Building a nanobody interface against PqqD, mutation by mutation

The target is coenzyme PQQ synthesis protein D (PqqD) from Streptomyces, and the binder is a nanobody, a single antibody domain. Each chain is numbered sequentially from the first residue shown.

Target sequence: MLVEPETVALVREDGTLQLESARTGSTYLCGPMGTAIWIALQQHAGHVEPAVEVLAVRWNRNPRWLRADFDTFIGELQDADLVSVVE

Starting nanobody, the first reference: QVQLQESGGGLVQAGGSLRLSCAASRSITPPSSMNWYRQPPGMQRELVATITRDGIINYADSVKGRFTISRDRARNTVYLQMNSLKPEDTGVYYCNAELSPRFMYDGLNYWGQGTQVTVSS

In silico complex, binder last:
């Protein structure tokens, strides 16, 4: 996953993620779960597998089910033109 | 970026038929609903028909029984079959896709540029 150059990210004081596309001027807020997924992806250079593995251990969660949440969130970010997916 | 593209508009006599199509320029997450709006000359845009991801369909009273919305799930394309057209159906018809994200609070909306439908008396 690669963040588009025009995407500006800010984690707010309440722990929500704000994403803005400077290209479109649109602003998006993400809840706590989406924010945690975003942070994990940034900590692993956008690599989904290692980010899922770390969070699955930290949260004592099934990595297969957690991977589905990652895939859903990344799809939402792509739909909003905030990221691109490189395989 | 994502662009919806309408096609199938044109000039038709009253009582005639047209079939509108709408497709996205690239793959997107299946929308929570696909909608047709129209904007008559000098008036506000109004909802004409909607089809949800689950297949629930709704029509404006003014088109019920004459228009049929349908979807090709494999191609994520939506259609509007317009029969028994009337002059008051004249306007620019817009395709709209609504996405309801799970992890983002804000909904996403995509709009086409519109296709002109003109119904002559």

Every structure and every binding outcome described here is computed; nothing has been measured.

The first candidate carries Y110F, near the end of the binder's CDR3. Predicted status of Y110F: affinity improved over the reference. In the reference, the side chain of Tyr110 hydrogen-bonds to the backbone of the target's Asp79. Phe110 has no hydroxyl, so that bond goes, and the ring rests against Asp79 instead. One plausible reading is that a purely nonpolar ring suits this spot better than one with a polar group to satisfy. Y110F is carried forward into the new reference.

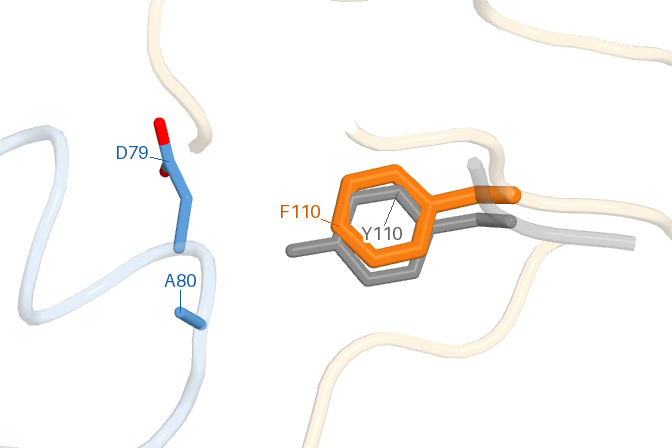
Close-up of Y110F beside the target's Asp79 and Ala80, with the old side chain in gray, the new one in orange and the target's residues in blue. Each close-up shows one of several predicted models, with close polar atoms joined by dashes; only those that persist from model to model count as bonds in the text.

The next candidate combines R26L + L99M + D106E + L108P, one mutation in CDR1 and three in CDR3. What this variant does to predicted binding, relative to the reference, is reduce it. Arg26 had paired its charge with the target's Asp81 and hydrogen-bonded to the backbone of Gln78; Leu26 does neither. Glu106 loses Asp106's hydrogen bond to the backbone of Leu29, and Pro108 gives up Leu108's contact with Asp79. Nearby, the binder's Ile28 gains contacts with Gly75, Gln78 and Asp79. The lost charge pairing probably contributes, but the four changes cannot be separated. The reference stays as it was.

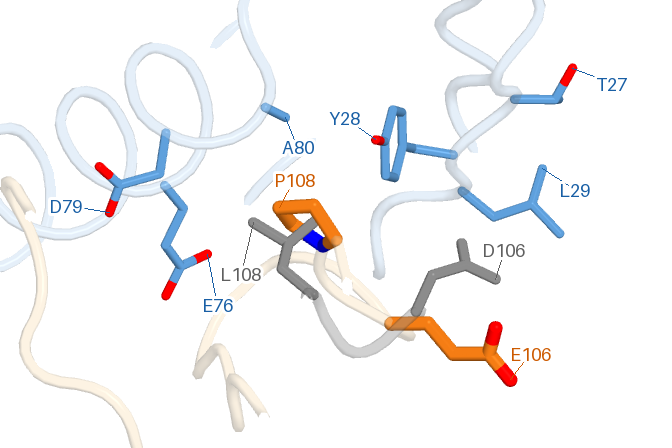
Close-up of L108P and D106E near the target's Tyr28, Leu29, Glu76, Asp79 and Ala80.

Next comes P101R + F103W + D106H + F110Y, all in CDR3. This candidate is predicted to bind the target far worse. Arg101 gains a salt bridge with the target's Asp79, and Tyr110 recovers the hydrogen bond to that residue's backbone. Trp103 still lies among Met33, Asp69, Thr72 and Phe73 and reaches Ile37 as well, but it loses Phe103's backbone-to-backbone hydrogen bond with Gly31. His106 loses Asp106's contacts with Tyr28 and Leu29. Tryptophan's extra bulk may fit poorly where phenylalanine sat, though no single mutation can be blamed. The set is dropped.

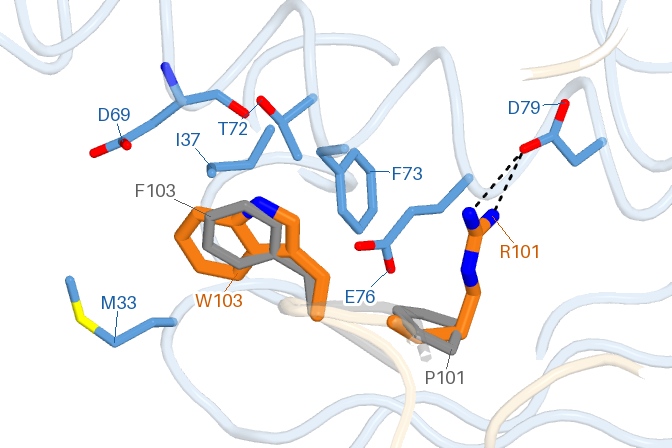
Close-up of F103W and P101R among the target's Met33, Ile37, Asp69, Thr72, Phe73, Glu76 and Asp79.

The following candidate has a single mutation, I28R, in CDR1. Per the model, I28R probably lowers affinity for the target. Ile28 only grazes the target's Asp79, whereas Arg28 lies against Gly75 and Gln78, hydrogen-bonds to Gln78 and makes a backbone hydrogen bond to Asp79. At the same time, the neighboring Arg26 loses its salt bridge with Asp81 and its bond to the backbone of Gln78. In this setting, the gain at one arginine may not repay the loss at the other. The reference keeps Ile28.

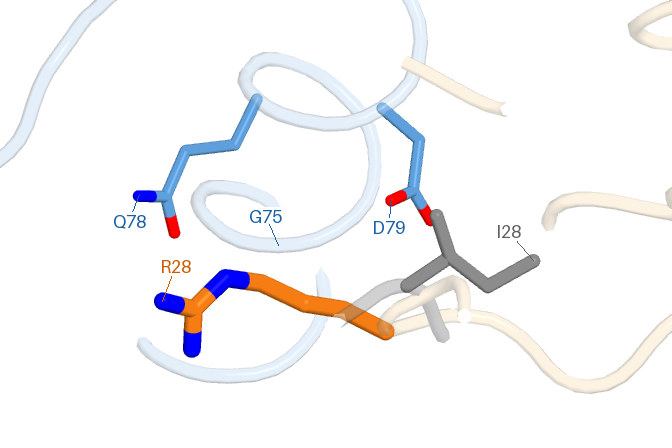
Close-up of I28R beside the target's Gly75, Gln78 and Asp79.

The next candidate contains I28R again, now as I28R + M34F + Y105R + L108F. With these four together, predicted binding comes out stronger than for the reference. Arg28 makes the same contacts as before, and Arg26 again loses its own. In CDR3, Arg105 gives up Tyr105's contacts with the target's Cys30 and Gly31 but keeps the backbone pairing with Leu29, and its side chain reaches Thr16. Phe108 keeps Leu108's contacts with Tyr28, Asp79 and Ala80 and adds Glu76, as its larger ring might allow. Residue 34 touches nothing on the target in either form. The companions seem to make up for what I28R costs alone, but which of them does so is unresolved. All four are carried forward.

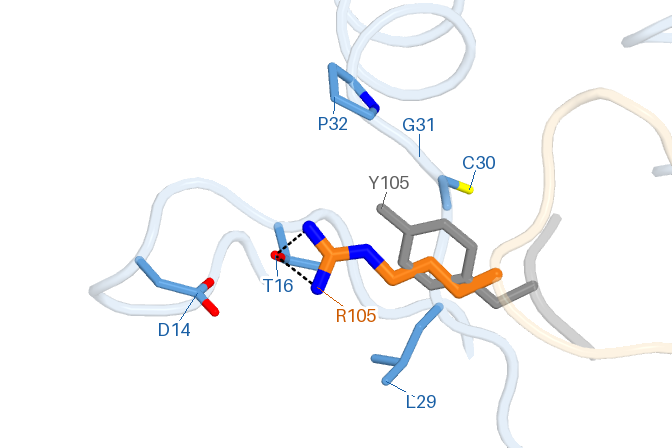
Close-up of Y105R near the target's Thr16, Leu29, Cys30 and Gly31.

Next is S27Q + R53N, in CDR1 and CDR2. Engineered into the reference, these mutations are predicted to tighten binding to the target. The contacts offer little explanation: residue 27 lies at the edge of the target's Asp79 both before and after, and residue 53 makes no lasting contact in either form. The one recorded gain is elsewhere, where the binder's framework residue Val2 comes to rest against Asp79. Both mutations join the reference.

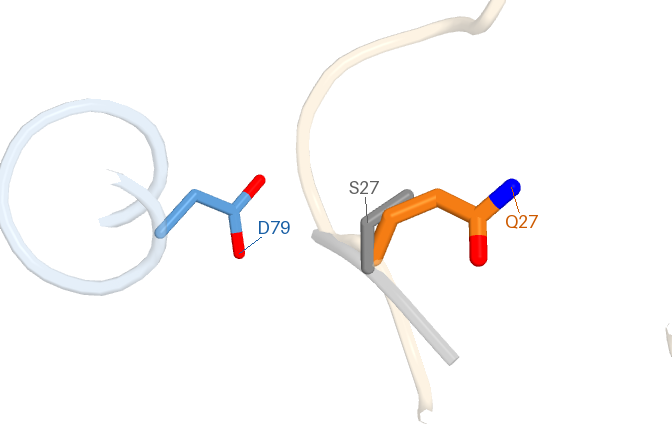
Close-up of S27Q beside the target's Asp79.

The next candidate carries L99P, at the start of CDR3. Predicted status of L99P: affinity greatly diminished versus the reference. Leu99 makes only light contact with the target's Asp79, so little direct contact is at stake. With Pro99, however, the model no longer settles on a dependable placement for the binder. Proline's ring restricts the backbone, which may disturb the loop that carries most of the interface. Leu99 stays.

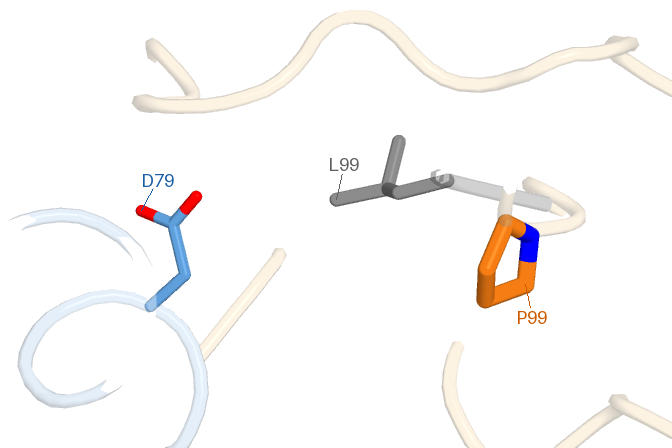
Close-up of L99P near the target's Asp79, with the variant laid onto the earlier design's pose.

The candidate after that is R102S, in the middle of CDR3. What the R102S variant does to predicted binding, relative to the reference, is reduce it greatly. Arg102 forms a salt bridge with the target's Asp69, and its backbone hydrogen-bonds to Glu76. Ser102 keeps neither, and the binder shifts on the surface. Thr29 and Met104 find some new partners, but Gln1 leaves Asp81 and Arg28 leaves the face of Gln78. A short, uncharged side chain cannot replace the pairing with Asp69, which probably matters here. Arg102 is retained.

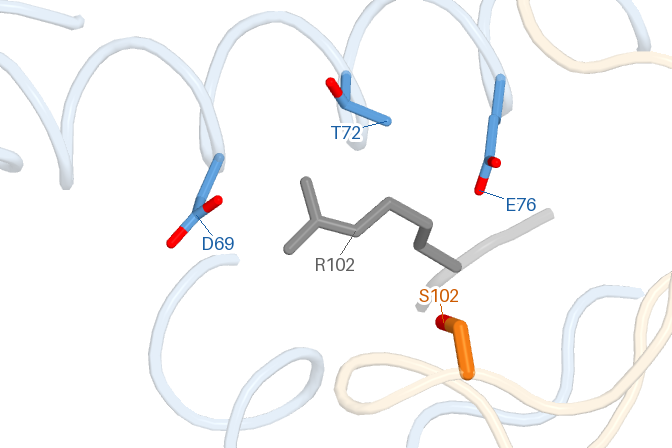
Close-up of R102S near the target's Asp69, Thr72 and Glu76.

Next, T29E + L99V + F103L + R105H changes one CDR1 residue and three in CDR3. The candidate is predicted to bind the target far worse. In the reference, Thr29 hydrogen-bonds to the target's Asp79 and touches Glu76, Phe103 fills the space between Met33 and Phe73, and Arg105 pairs with Leu29. The variant has no dependable modeled placement, so its new contacts cannot be read. Glu29 would bring negative charge close to two acids, a likely handicap, though the other three changes are not excluded. The reference is unchanged.

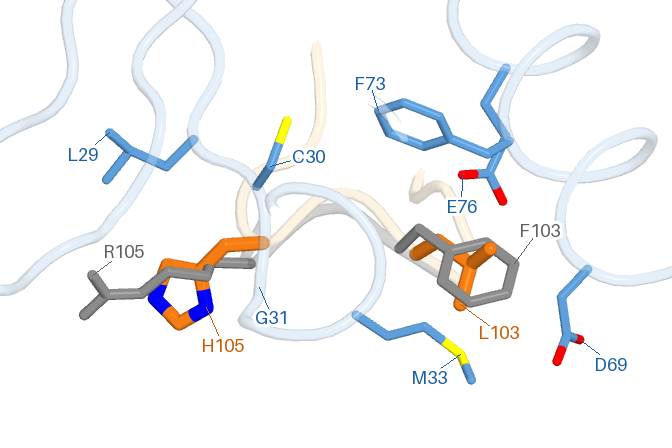
Close-up of F103L and R105H near the target's Leu29, Cys30, Gly31, Met33, Asp69, Phe73 and Glu76.

Position 102 returns in the next candidate, R102L. Per the model, R102L probably lowers affinity for the target, and by a wide margin. Leu102 keeps the backbone hydrogen bond to the target's Glu76 but cannot form the salt bridge with Asp69. Met104 moves off Cys30 and onto Tyr28, Glu76 and Leu77, without rescuing the prediction. Because the backbone bond survives, the missing charge is the likelier cause. Arg102 stays in the reference.

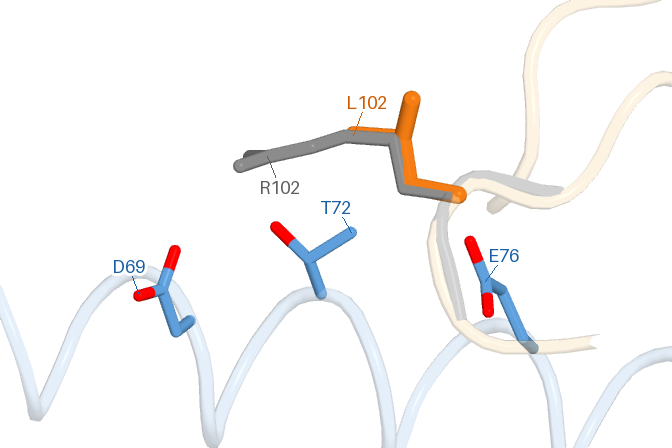
Close-up of R102L near the target's Asp69, Thr72 and Glu76.

The next candidate is R28Y + T29A + F103Y + F108L. With these mutations, predicted binding comes out far weaker than for the reference. In the reference, Arg28 makes a salt bridge with the target's Asp79 and a hydrogen bond to Gln78; Tyr28 keeps only packing and the backbone bond to Asp79. Ala29 loses Thr29's side-chain bond to Asp79. Tyr103 gains a hydrogen bond to Asp69 but leaves Gly34, while Arg102 loses its salt bridge with that same Asp69. Leu108 no longer reaches Glu76. Losing two charge pairings is a reasonable suspect, but the effects are entangled. None of the four is kept.

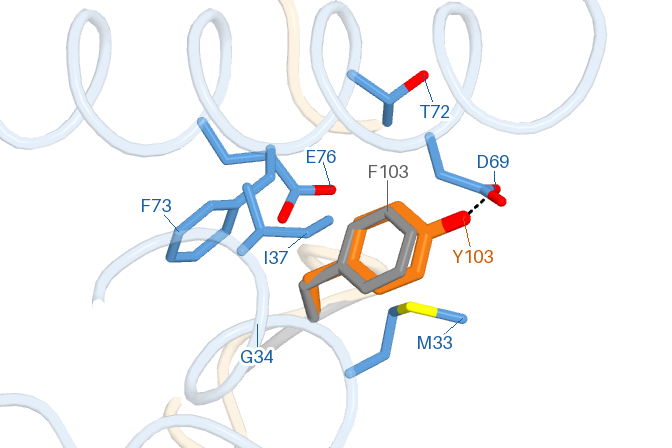
Close-up of F103Y among the target's Met33, Gly34, Asp69, Thr72, Phe73 and Glu76.

Next comes T29L + F103N + R105Y + F108R. Engineered into the reference, these mutations are predicted to loosen binding to the target severely. No trustworthy placement emerges, so only the old contacts can be discussed. Phe103 lies against the target's Met33, Thr72 and Phe73, and Phe108 covers Tyr28, Glu76 and Asp79. Asn103 is smaller and polar, probably a poor filler for a largely nonpolar space, but the result belongs to the whole set. The reference stands.

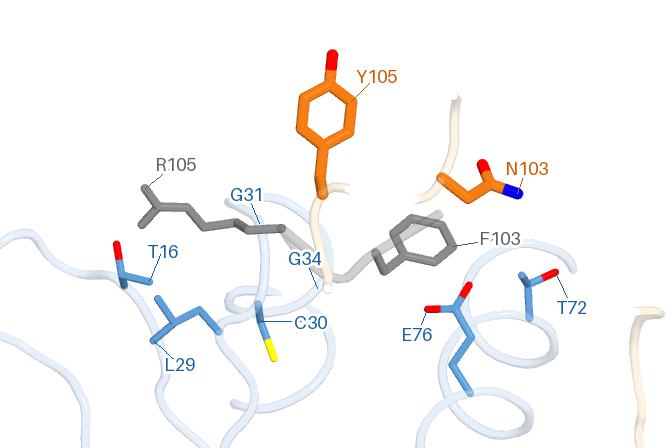
Close-up of F103N and R105Y near the target's Thr16, Leu29, Cys30, Gly31, Gly34, Thr72 and Glu76, with the variant laid onto the earlier design's pose.

The candidate that follows pairs R28F in CDR1 with F110Y in CDR3. Predicted status of R28F + F110Y: affinity greatly diminished versus the reference. Arg28 holds the target's Asp79 by a salt bridge and Gln78 by a hydrogen bond, and an uncharged Phe28 can supply no such salt bridge. Position 110 only brushes Asp79 in the reference. The variant's placement is unreliable, and the two mutations are not tested apart here. Both are left out.

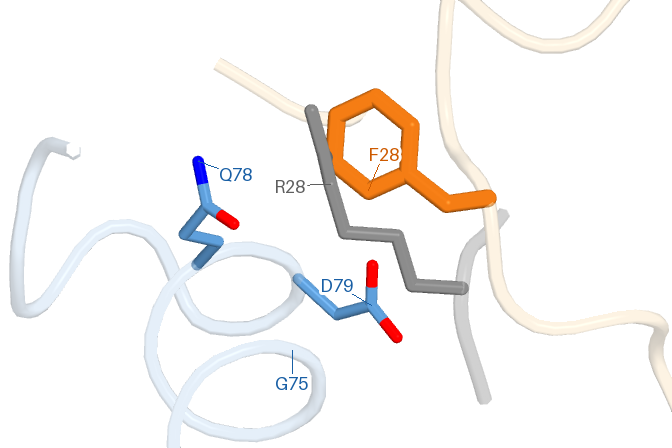
Close-up of R28F beside the target's Gly75, Gln78 and Asp79.

Next, R28L tests position 28 by itself. What the R28L variant does to predicted binding, relative to the reference, is reduce it greatly. Leu28 merely skims the target's Asp79, losing the salt bridge, the backbone bond to Asp79 and every contact with Gly75 and Gln78. Leu99 and Met104 pick up contacts of their own, evidently not enough. A nonpolar side chain cannot answer the charge of Asp79, the probable reason for the drop. Arg28 remains.

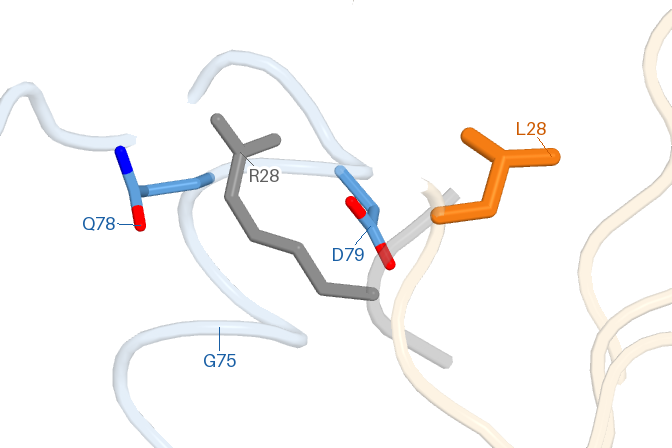
Close-up of R28L beside the target's Gly75, Gln78 and Asp79.

The next candidate is S100H + F108L, both in CDR3. It is predicted to bind the target far worse. Residue 100 has no lasting contact with the target as serine or as histidine. Leu108 still covers the target's Tyr28 and Asp79 and adds Ala80, but it loses Glu76. Elsewhere, Val2 leaves Asp79 and Arg28 loses its hydrogen bond to Gln78. Leucine's smaller side chain may cover less of this area, yet these changes look modest beside so large a drop. The reference keeps Ser100 and Phe108.

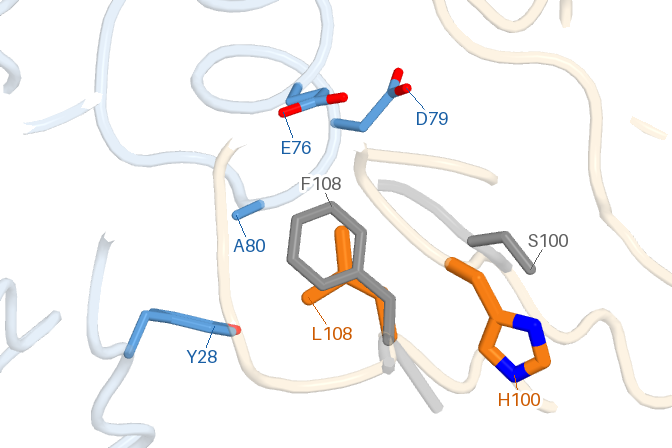
Close-up of F108L and S100H near the target's Tyr28, Glu76, Asp79 and Ala80.

Position 28 is changed alone once more, this time by R28P. Per the model, R28P probably lowers affinity for the target by a large amount. Pro28 still touches the target's Gly75 and Asp79, but the salt bridge and all hydrogen bonds from this residue are gone. Thr29 loses its backbone bond to Asp79, and Val2 moves away. As with leucine, the missing positive charge is a likely cause. Arg28 is kept.

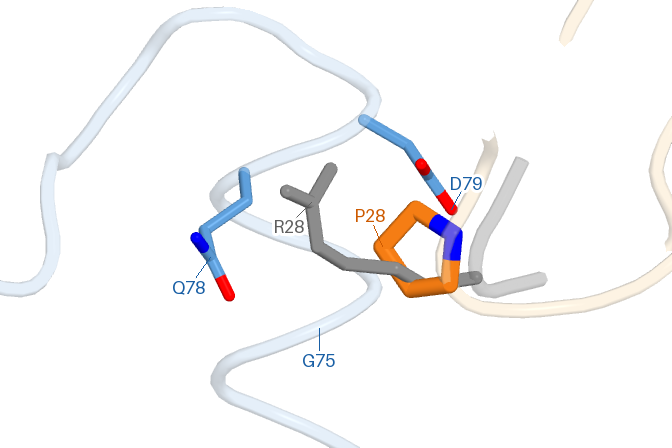
Close-up of R28P beside the target's Gly75, Gln78 and Asp79.

The next candidate carries R26Y + R28E + P101T + F103W. With this set, predicted binding comes out far weaker than for the reference, and no dependable placement is found. Arg28 had been paired with the target's Asp79; Glu28 would set like charge against like, probably unfavorable. Pro101 had touched Glu76, Phe103 had filled its space near Met33 and Phe73, and Arg26 had only a marginal contact. The shares of the four cannot be divided. The set is rejected.

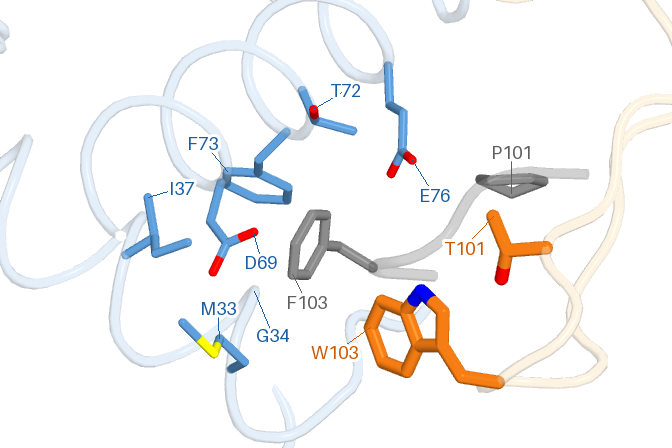
Close-up of F103W and P101T among the target's Met33, Gly34, Ile37, Asp69, Thr72, Phe73 and Glu76, with the variant laid onto the earlier design's pose.

Next is P101R + R102K + M104L + R105Q, four neighbors in CDR3. Engineered into the reference, these mutations are predicted to loosen binding to the target severely. Again the placement is unreliable. Lys102 retains the positive charge that Arg102 uses on the target's Asp69, so charge at that position does not rescue this combination. Met104 had rested on Cys30 and Arg105 on Leu29. The old contacts do not show which replacement does the harm. The reference is unchanged.

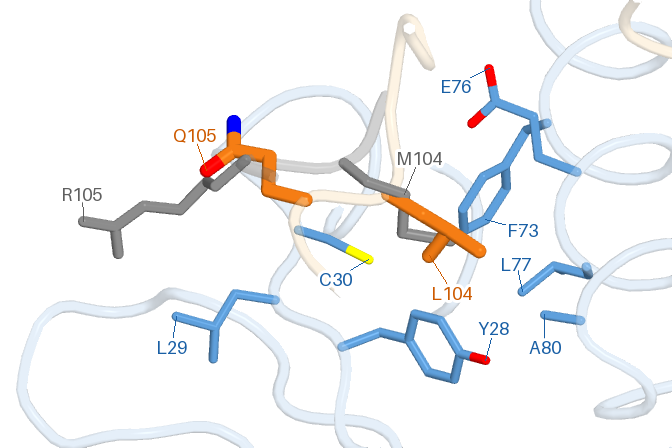
Close-up of M104L and R105Q near the target's Tyr28, Leu29, Cys30, Phe73, Glu76 and Leu77.

The best design overall is therefore the reference formed by S27Q + R53N on top of the earlier gains. It differs from the starting nanobody by S27Q, I28R, M34F, R53N, Y105R, L108F and Y110F, and its predicted binding is far stronger than the start's.

Best design: QVQLQESGGGLVQAGGSLRLSCAASRQRTPPSSFNWYRQPPGMQRELVATITNDGIINYADSVKGRFTISRDRARNTVYLQMNSLKPEDTGVYYCNAELSPRFMRDGFNFWGQGTQVTVSS

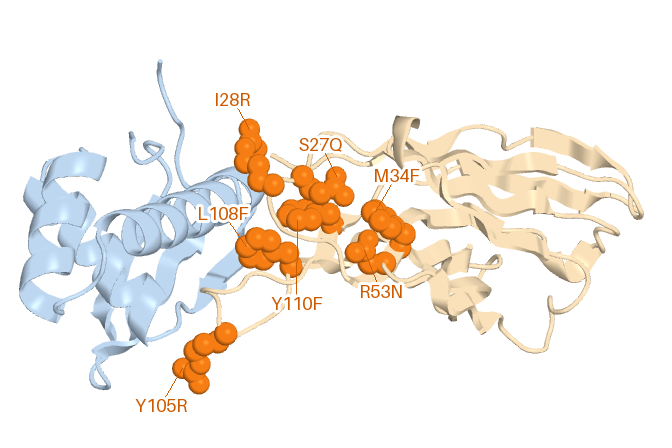
The whole final complex, with the target in pale blue, the binder in pale orange and the side chains that differ from the start as orange spheres.

What the predictions favor for this target is a CDR3 that fills a nonpolar space, flanked by arginines that answer its acids. At position 102, arginine facing the target's Asp69 is the best supported choice, since serine and leucine each fail alone. At position 28, arginine facing Asp79 and Gln78 is favored in the improved design, where leucine and proline each fail alone; yet arginine did not help by itself in the earlier background, so its value depends on its surroundings.

Position 103 favors phenylalanine, set among Met33, Gly34, Thr72 and Phe73. Tryptophan, tyrosine, leucine and asparagine all appear in losing sets, though never alone. Phenylalanine at 108 also looks favorable over Tyr28, Glu76 and Asp79, with the same caution. At 110, phenylalanine is favored over tyrosine by a direct test in the starting design. Leu99 is worth keeping despite its light contact, because proline there is predicted to be very costly. Thr29, Pro101, Met104 and Arg105 are sensible to preserve, but their individual worth is untested. The benefit of Gln27 with Asn53 remains unexplained.

The predictions advise against removing the positive charge at 28 or 102. Adding negative charge near Glu76 and Asp79 also looks unwise, though it was tried only within larger sets. Finally, a new contact is not a gain in itself: several candidates pick up contacts and are still predicted to bind worse.